# A nanobody against the helical face of a DUF1878 protein

The surface covered by this nanobody was a largely helical face of a DUF1878 domain-containing protein from Bacillaceae. Small and hydrophobic side chains lined its middle, with a charged helix on one flank and the target's C-terminal tail on another.

Target sequence: METIEERVERLEFYNELTVKSIDLSAYPFYALIMENKLTEEEMQETEELCTRLAKKYEVMQEEGFVHYTALLIEFAGMLTPKLKPRQAIMALRDQDLFLPLMKKLYELSLTYE

Starting nanobody, a VHH of 121 residues: EVQLVESGGGLVQPGRSLTLSCAASGFTVSTQAMTWYRQAPGKQRELVAFIVRDFILYADSVKGRFTISRDNAKNSIYLQMNSLRPEDTALYYCAAQVKDPARKPYSRTYWGQGTQVTVSS

The complexes were all modelled, and the outcomes were predicted from those models rather than measured. Numbering runs sequentially along each chain, without an antibody scheme.

At the start, the binder's CDR2 lay across target Leu72, Ile73, Ala76, Pro81, Pro85 and Tyr112. Its CDR3 reached target Met78 and Glu45, while its framework met target Ile73 and Thr111. A script chose the swaps, each made in the binder on the best design so far, here called the parent sequence.

## Ala33 to Tyr

The Ala33 to Tyr variant was predicted to bind far less tightly than the parent sequence. In CDR1, the alanine had just grazed target Gly77, and with tyrosine the binder could not be placed reliably. A glycine lets a partner come very close to a helix, so there was probably no room for an aromatic ring.

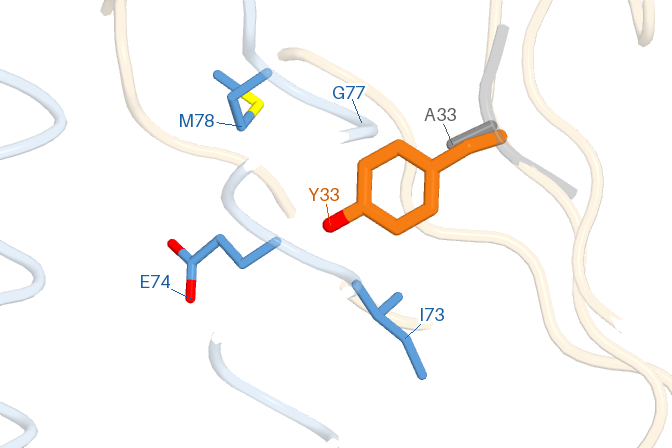
Binder Ala33 to Tyr, with the old side chain in gray, the new one in orange, and target Ile73, Glu74, Gly77 and Met78 in blue. Here and below, any dashes link polar atoms that lie close in one sampled model; some don't hold up in repeat predictions, and the text doesn't count them.

## Ile56 to Tyr

The Ile56 to Tyr swap in CDR2 left predicted affinity about the same, and was not kept. Isoleucine had brushed target Tyr112 and Glu113, and tyrosine brushed only the former, suggesting a peripheral position. A salt bridge appeared between binder Lys104 and target Glu45, with no evident benefit.

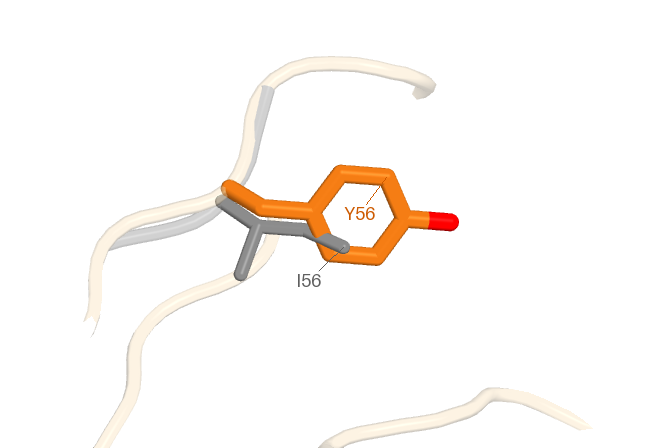
Binder Ile56 to Tyr, with no target residue near enough to be drawn.

## Phe55 to Leu

Changing Phe55 to Leu in CDR2 gave a weaker predicted binder than the parent sequence. The ring had rested against target Ala76 and Pro85, whereas leucine met target Leu72 instead. Binder Phe50 also lost its contact with target Ala76. Hydrophobicity alone seemed insufficient here, perhaps because a flat ring spans the alanine and proline better than a branched chain.

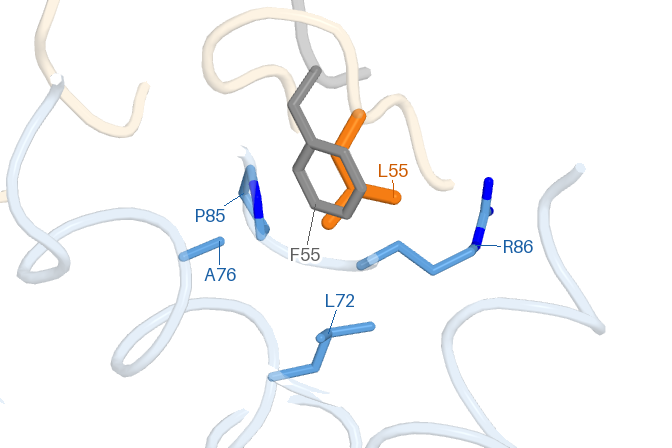
Binder Phe55 to Leu, beside target Leu72, Ala76, Pro85 and Arg86.

## Gln97 to Leu

With Gln97 to Leu, the binder was predicted to hold the target more firmly, and this variant became the parent sequence. The CDR3 glutamine had only skimmed target Ile73, Glu74, Gly77 and Met78, while leucine settled against the last three. A nonpolar side chain probably suited the methionine and the aliphatic stem of the glutamate better than an amide did.

The framework contacts shifted too. Binder Leu47 traded target Ile73 for Tyr112, and binder Lys63 came against target Glu113, hydrogen bonding to its backbone.

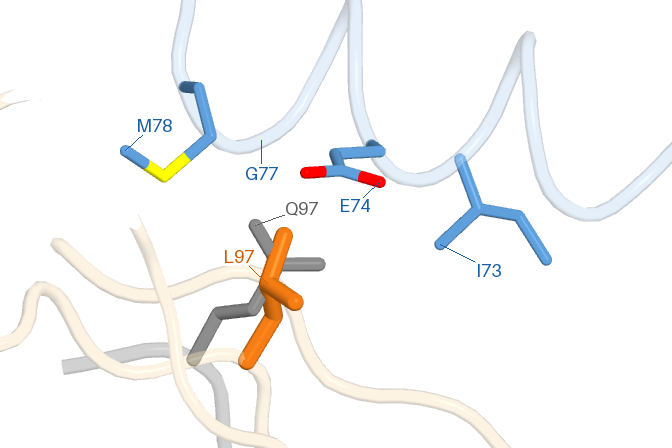
Binder Gln97 to Leu, beside target Ile73, Glu74, Gly77 and Met78.

## Val52 to Tyr

The Val52 to Tyr variant was expected to bind much less tightly than the parent sequence. This CDR2 valine had sat on target Ala76, and tyrosine lay on target Gly77 instead. Binder Leu57 came away from target Leu72, and new framework contacts, from binder Gln44 to target His67 and binder Leu47 to target Ile73, did not compensate. The larger side chain may have disturbed the seating of CDR2 on the helix.

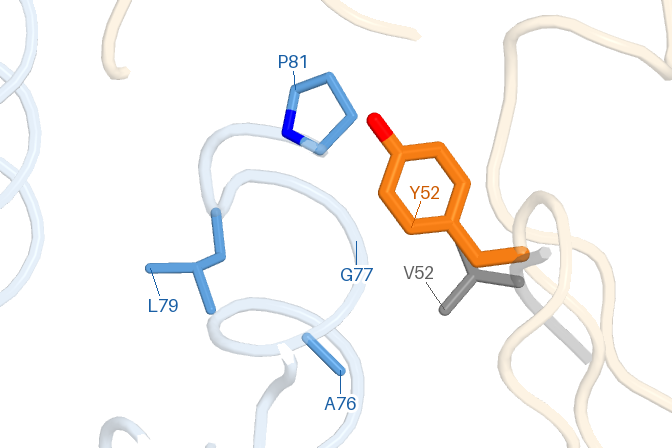
Binder Val52 to Tyr, beside target Ala76, Gly77, Leu79 and Pro81.

## Phe50 to Leu and Pro105 to Asp

Together, Phe50 to Leu and Pro105 to Asp made little difference to predicted affinity, so the parent sequence stood. In CDR2, leucine kept the phenylalanine's contact with target Ile73 but no longer reached Ala76. In CDR3, the proline's backbone hydrogen bond to target Arg52 gave way to glancing contacts of aspartate with target Arg52 and Met78, and binder Tyr106 left that arginine. New contacts of binder Thr35 with target Ile73 and binder Ala59 with target Tyr112 may have offset these losses, though the two swaps' effects could not be separated.

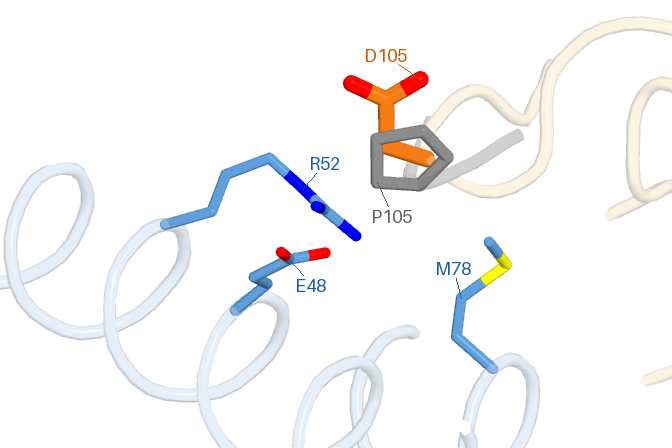
Binder Pro105 to Asp, beside target Glu48, Arg52 and Met78.

## Arg53 to Tyr and Ser107 to Gly

Combining Arg53 to Tyr with Ser107 to Gly produced a stronger predicted binder, and both swaps were carried forward. In CDR2, tyrosine lay against target Pro81, as arginine had. In CDR3, glycine kept only a trace of the serine's contact with target Met78. Nearby, binder Pro105 gained contacts with target Glu48 and Leu49, and binder Tyr106 formed a hydrogen bond to that glutamate, although binder Leu97 drew away from target Gly77.

Aromatic rings pair well with proline, and glycine may have let CDR3 settle toward the charged helix. Neither swap was tried alone, so the credit belonged to the pair.

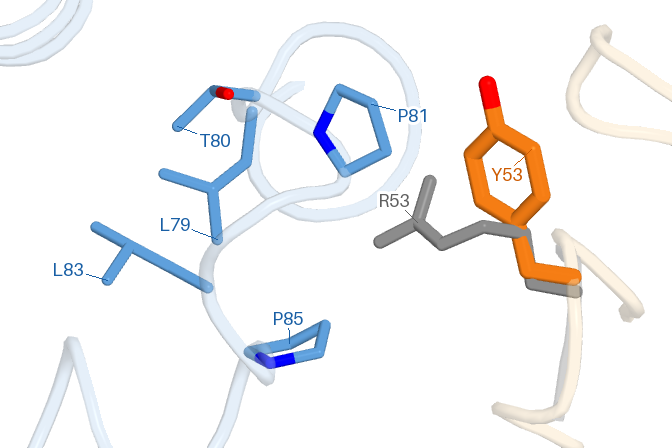
Binder Arg53 to Tyr, beside target Leu79, Thr80, Pro81, Leu83 and Pro85.

## Val52 to Trp

With Val52 to Trp, the modelled binder held the target far less firmly than the parent sequence did. Tryptophan kept the valine's contact with target Ala76 and added Gly77 and Pro85. Binder Leu47 regained target Ile73 and binder Lys99 bonded to the backbone of target Leu79, while binder Tyr106 lost its bond to target Glu48. The added contacts were misleading: as with tyrosine, the likeliest problem was too much bulk where the chains approached closely.

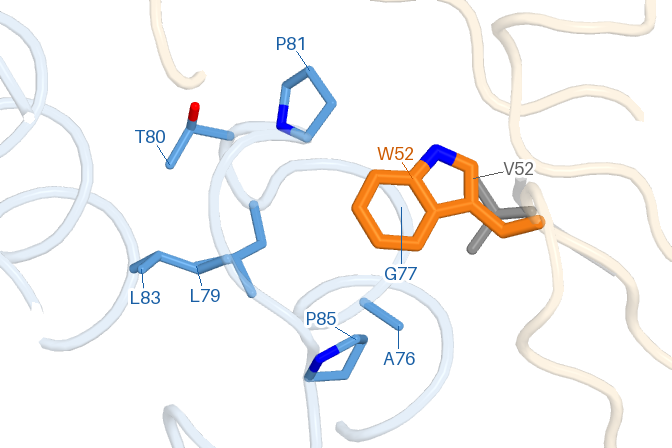
Binder Val52 to Trp, among target residues including Ala76, Gly77, Leu79 and Pro85.

## Pro105 to Leu

The Pro105 to Leu variant was predicted to bind about as well as the parent sequence, which was retained. Leucine preserved the contacts with target Glu45 and Glu48 and the backbone hydrogen bond to target Arg52, but lost target Leu49. Binder Tyr106 also gave up its bond to target Glu48. In possible compensation, binder Leu47 and Leu97 met target Ile73, and binder Ala59 met target Tyr112.

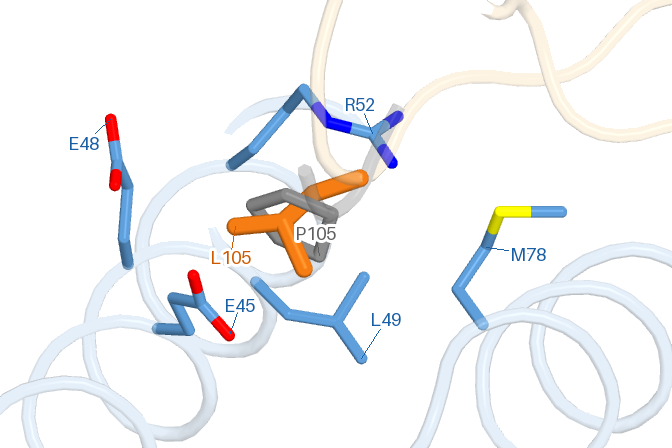
Binder Pro105 to Leu, beside target Glu45, Glu48, Leu49, Arg52 and Met78.

## Tyr106 to Asn

The Tyr106 to Asn swap in CDR3 lowered predicted affinity. Tyrosine had lain along target Arg52 while hydrogen bonding to target Glu48. Asparagine still touched the arginine and bonded to it instead, and binder Leu47 lost target Thr69. Since the glutamate bond had vanished harmlessly with Pro105 to Leu, the cost more plausibly came from losing the ring, which offers arginine a broad, electron-rich face.

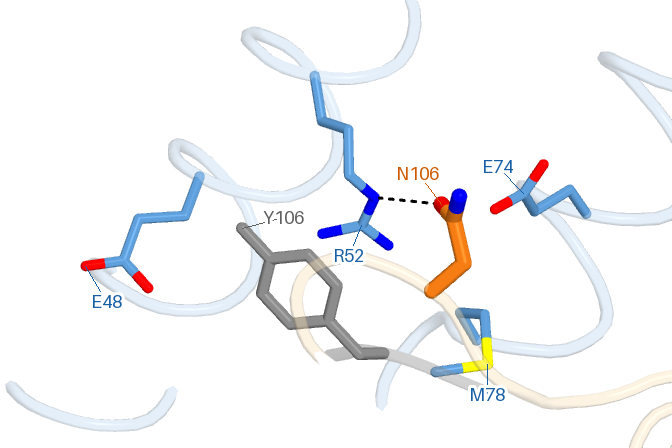
Binder Tyr106 to Asn, beside target Glu48, Arg52, Glu74 and Met78.

## Leu97 to Gly

Changing Leu97 to Gly gave a far weaker predicted binder than the parent sequence. Leucine had been lodged against target Glu74 and Met78, and without it no dependable binding arrangement emerged. Glycine would presumably leave a hollow at that spot and could also loosen the base of CDR3.

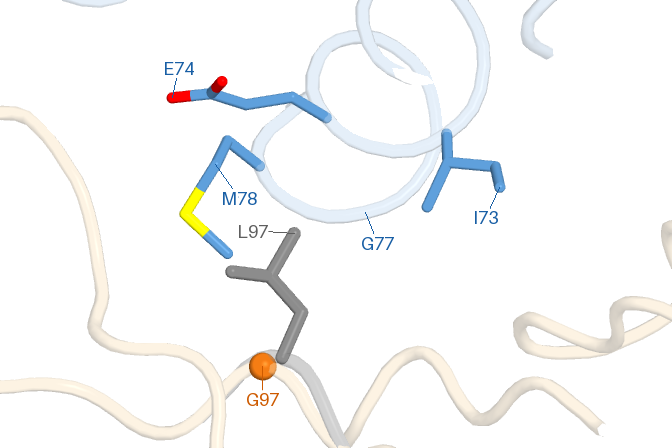
Binder Leu97 to Gly, laid onto the earlier design's pose beside target Ile73, Glu74, Gly77 and Met78.

## Leu97 to Tyr

With Leu97 to Tyr, the binder was expected to hold the target much less firmly. The complex was too uncertain to show what replaced the leucine's contacts with target Glu74 and Met78. A long, rigid ring with a polar tip probably could not fit the space that leucine filled.

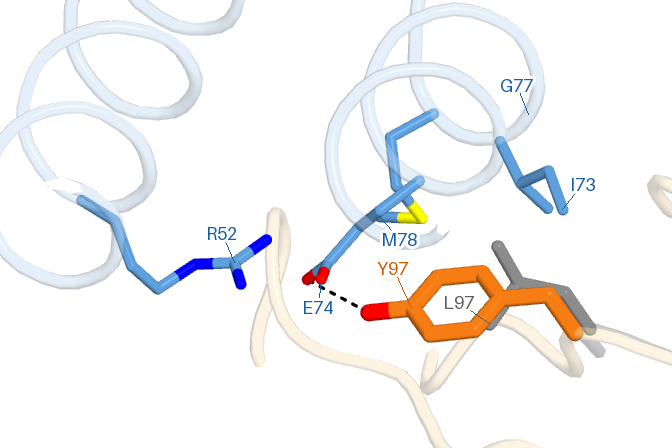
Binder Leu97 to Tyr, beside target Arg52, Ile73, Glu74, Gly77 and Met78.

## Leu97 to Lys and Gly107 to Ile

The variant carrying Leu97 to Lys and Gly107 to Ile was predicted to bind far less tightly than the parent sequence. Both positions had bordered target Met78, the glycine only lightly, and the variant found no convincing orientation. Despite the nearby target Glu74, lysine may have put a charge in a mostly nonpolar spot, or isoleucine may have crowded the loop. Either or both could have been responsible.

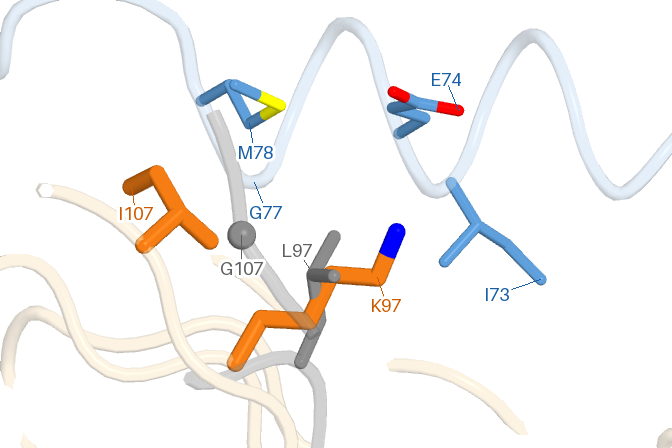
Binder Leu97 to Lys and Gly107 to Ile, beside target Ile73, Glu74, Gly77 and Met78.

## Phe50 to Arg and Lys104 to Ser

The paired swaps Phe50 to Arg and Lys104 to Ser sharply reduced predicted affinity. The phenylalanine had covered target Ile73 and Ala76, and the CDR3 lysine had leaned on target Glu45. Afterward, the binder's position could not be trusted. Burying arginine against a hydrophobic patch was a plausible cause, but the loss of a lysine beside an acidic residue could also have contributed.

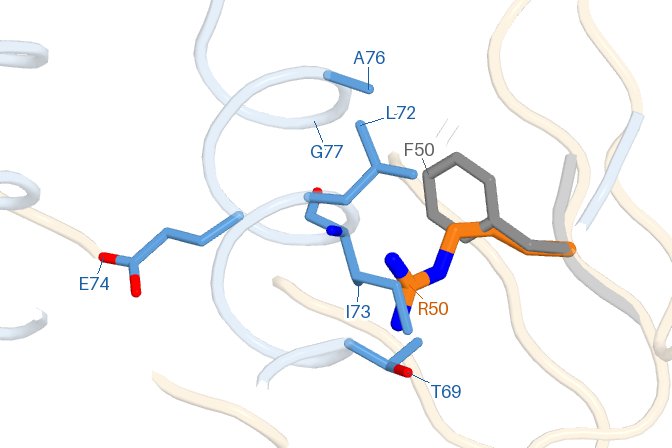
Binder Phe50 to Arg, laid onto the earlier design's pose near target residues including Leu72, Ile73 and Ala76.

## Pro105 to Gly

Changing Pro105 to Gly gave a binder of comparable predicted strength, leaving the parent sequence in place. Glycine surrendered the proline's contacts with target Glu45, Glu48 and Leu49 but kept the backbone hydrogen bond to target Arg52. Binder Tyr106 again lost its bond to target Glu48, while binder Gln44, Ala59 and Leu97 picked up target His67, Tyr112 and Ile73, respectively. The proline's contacts appeared to be minor or easily replaced.

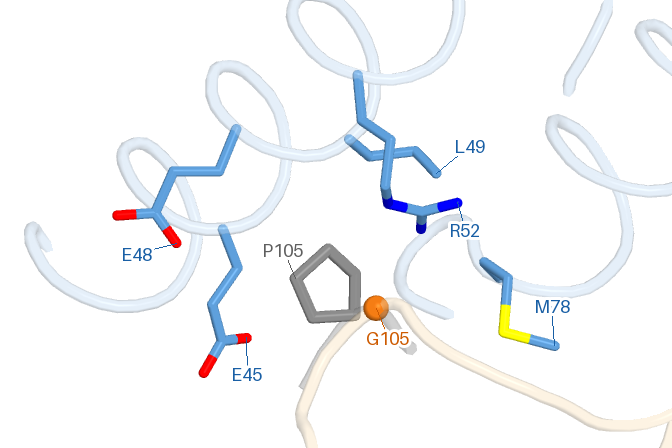
Binder Pro105 to Gly, beside target Glu45, Glu48, Leu49, Arg52 and Met78.

## Leu97 to Phe

With Leu97 to Phe, the binder's predicted hold on the target was far weaker. Phenylalanine touched target Glu74 and Met78 just as leucine had, so the local contacts did not explain the drop. Farther out, binder Leu47 moved from target Thr69 to Ile73, binder Lys104 left target Glu45, and binder Tyr106 lost its bond to target Glu48. The ring may have been accommodated only by shifting the rest of the interface, consistent with the size limit suggested by tyrosine.

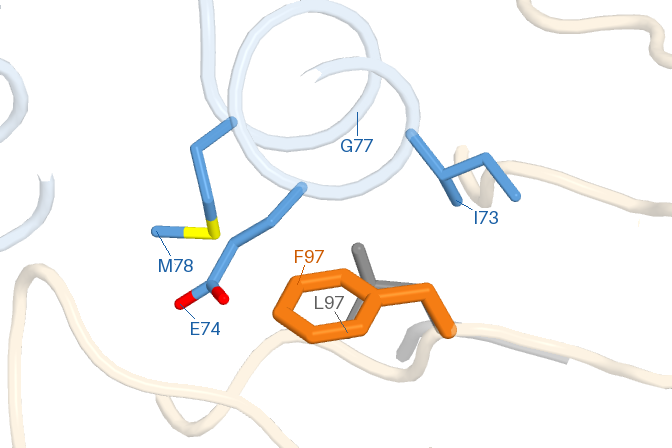
Binder Leu97 to Phe, beside target Ile73, Glu74, Gly77 and Met78.

## Pro105 to Asn

The Pro105 to Asn variant was expected to bind about as tightly as the parent sequence, and was not adopted. Asparagine retained target Glu45, Leu49 and the backbone bond to Arg52, lost target Glu48, and added a hydrogen bond to the backbone of target Glu45. Binder Lys104 formed salt bridges with target Glu41 and Glu45, while binder Tyr106 lost its bond to target Glu48. The new polar pairings probably earned little because water competes for them at an interface's edge.

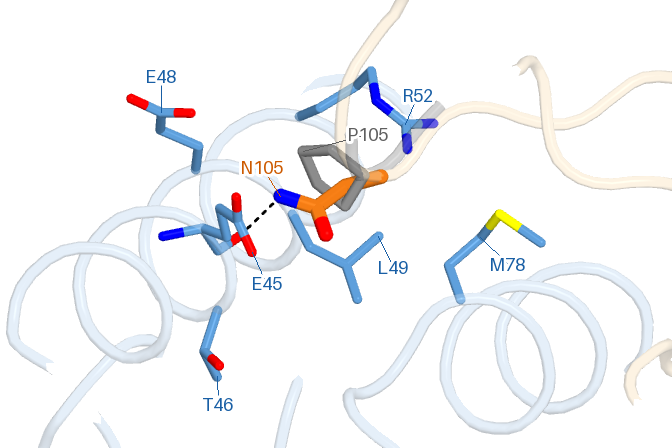
Binder Pro105 to Asn, among target residues including Glu45, Glu48, Leu49 and Arg52.

## Phe55 to Tyr

The Phe55 to Tyr swap raised predicted affinity and was carried forward. The ring stayed against target Ala76 and Pro85, and now also touched and hydrogen bonded to target Glu113. Binder Leu57 replaced Lys63 in nestling against that terminal residue, and binder Leu47 regained target Ile73. Unlike leucine at this position, tyrosine preserved the aromatic fit, and its hydroxyl probably helped by tethering the target's tail.

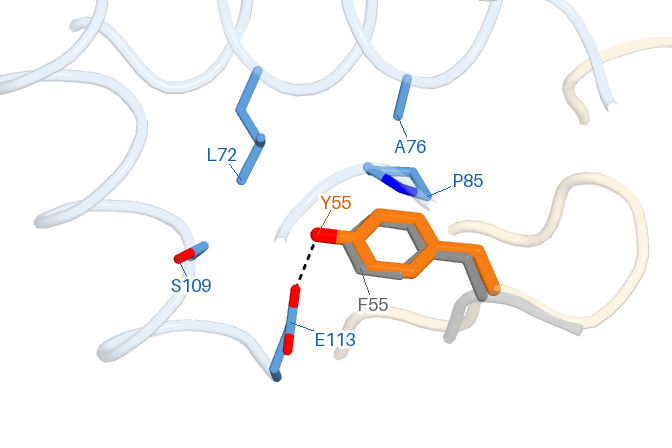
Binder Phe55 to Tyr, beside target Leu72, Ala76, Pro85, Ser109 and Glu113.

## The resulting design

The best design combined Arg53 to Tyr, Phe55 to Tyr, Gln97 to Leu and Ser107 to Gly. It was predicted to bind far better than the starting nanobody, with a confidently modelled interface.

Final sequence: EVQLVESGGGLVQPGRSLTLSCAASGFTVSTQAMTWYRQAPGKQRELVAFIVYDYILYADSVKGRFTISRDNAKNSIYLQMNSLRPEDTALYYCAALVKDPARKPYGRTYWGQGTQVTVSS

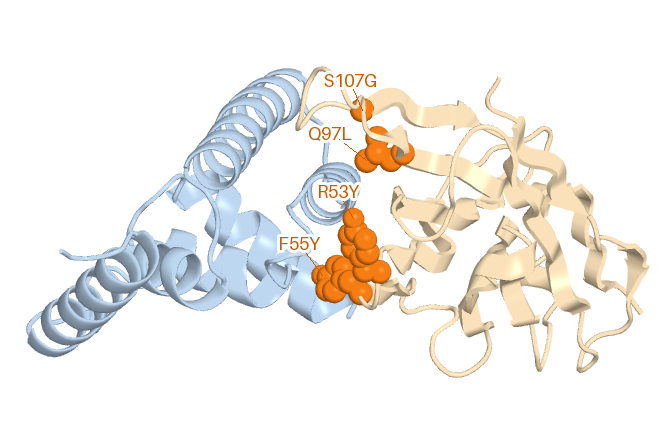
The whole final complex, with the target in pale blue, the binder in pale orange and the side chains that differ from the start as orange spheres.

## What this target wants from a binder

The predictions favored a closely sized, nonpolar fit against the target helix from Ile73 to Met78. Binder position 97 did best with leucine, as glutamine was poorer and glycine and the aromatics tried were far poorer. Binder Ala33 and Val52, facing target Gly77 and Ala76, were best left small.

Around that centre, the models favored aromatic residues: binder Tyr55 over target Ala76 and Pro85 with a bond to Glu113, and binder Tyr106 along target Arg52. Binder Tyr53 and Gly107 were supported only as a pair. Binder position 50 seemed to want a hydrophobic side chain against target Ile73, although that evidence came from double swaps. Binder Leu47, Leu57, Tyr58 and Lys63 engaged the target's tail, and Lys99 its Met78, but none was varied.

Binder positions 56 and 105 tolerated the swaps tried without improving, and extra salt bridges to the charged helix brought no evident gain. The predictions argued against rings at binder positions 33, 52 and 97, against removing the rings at 55 and 106, and, more tentatively, against positive charges at 50 and 97.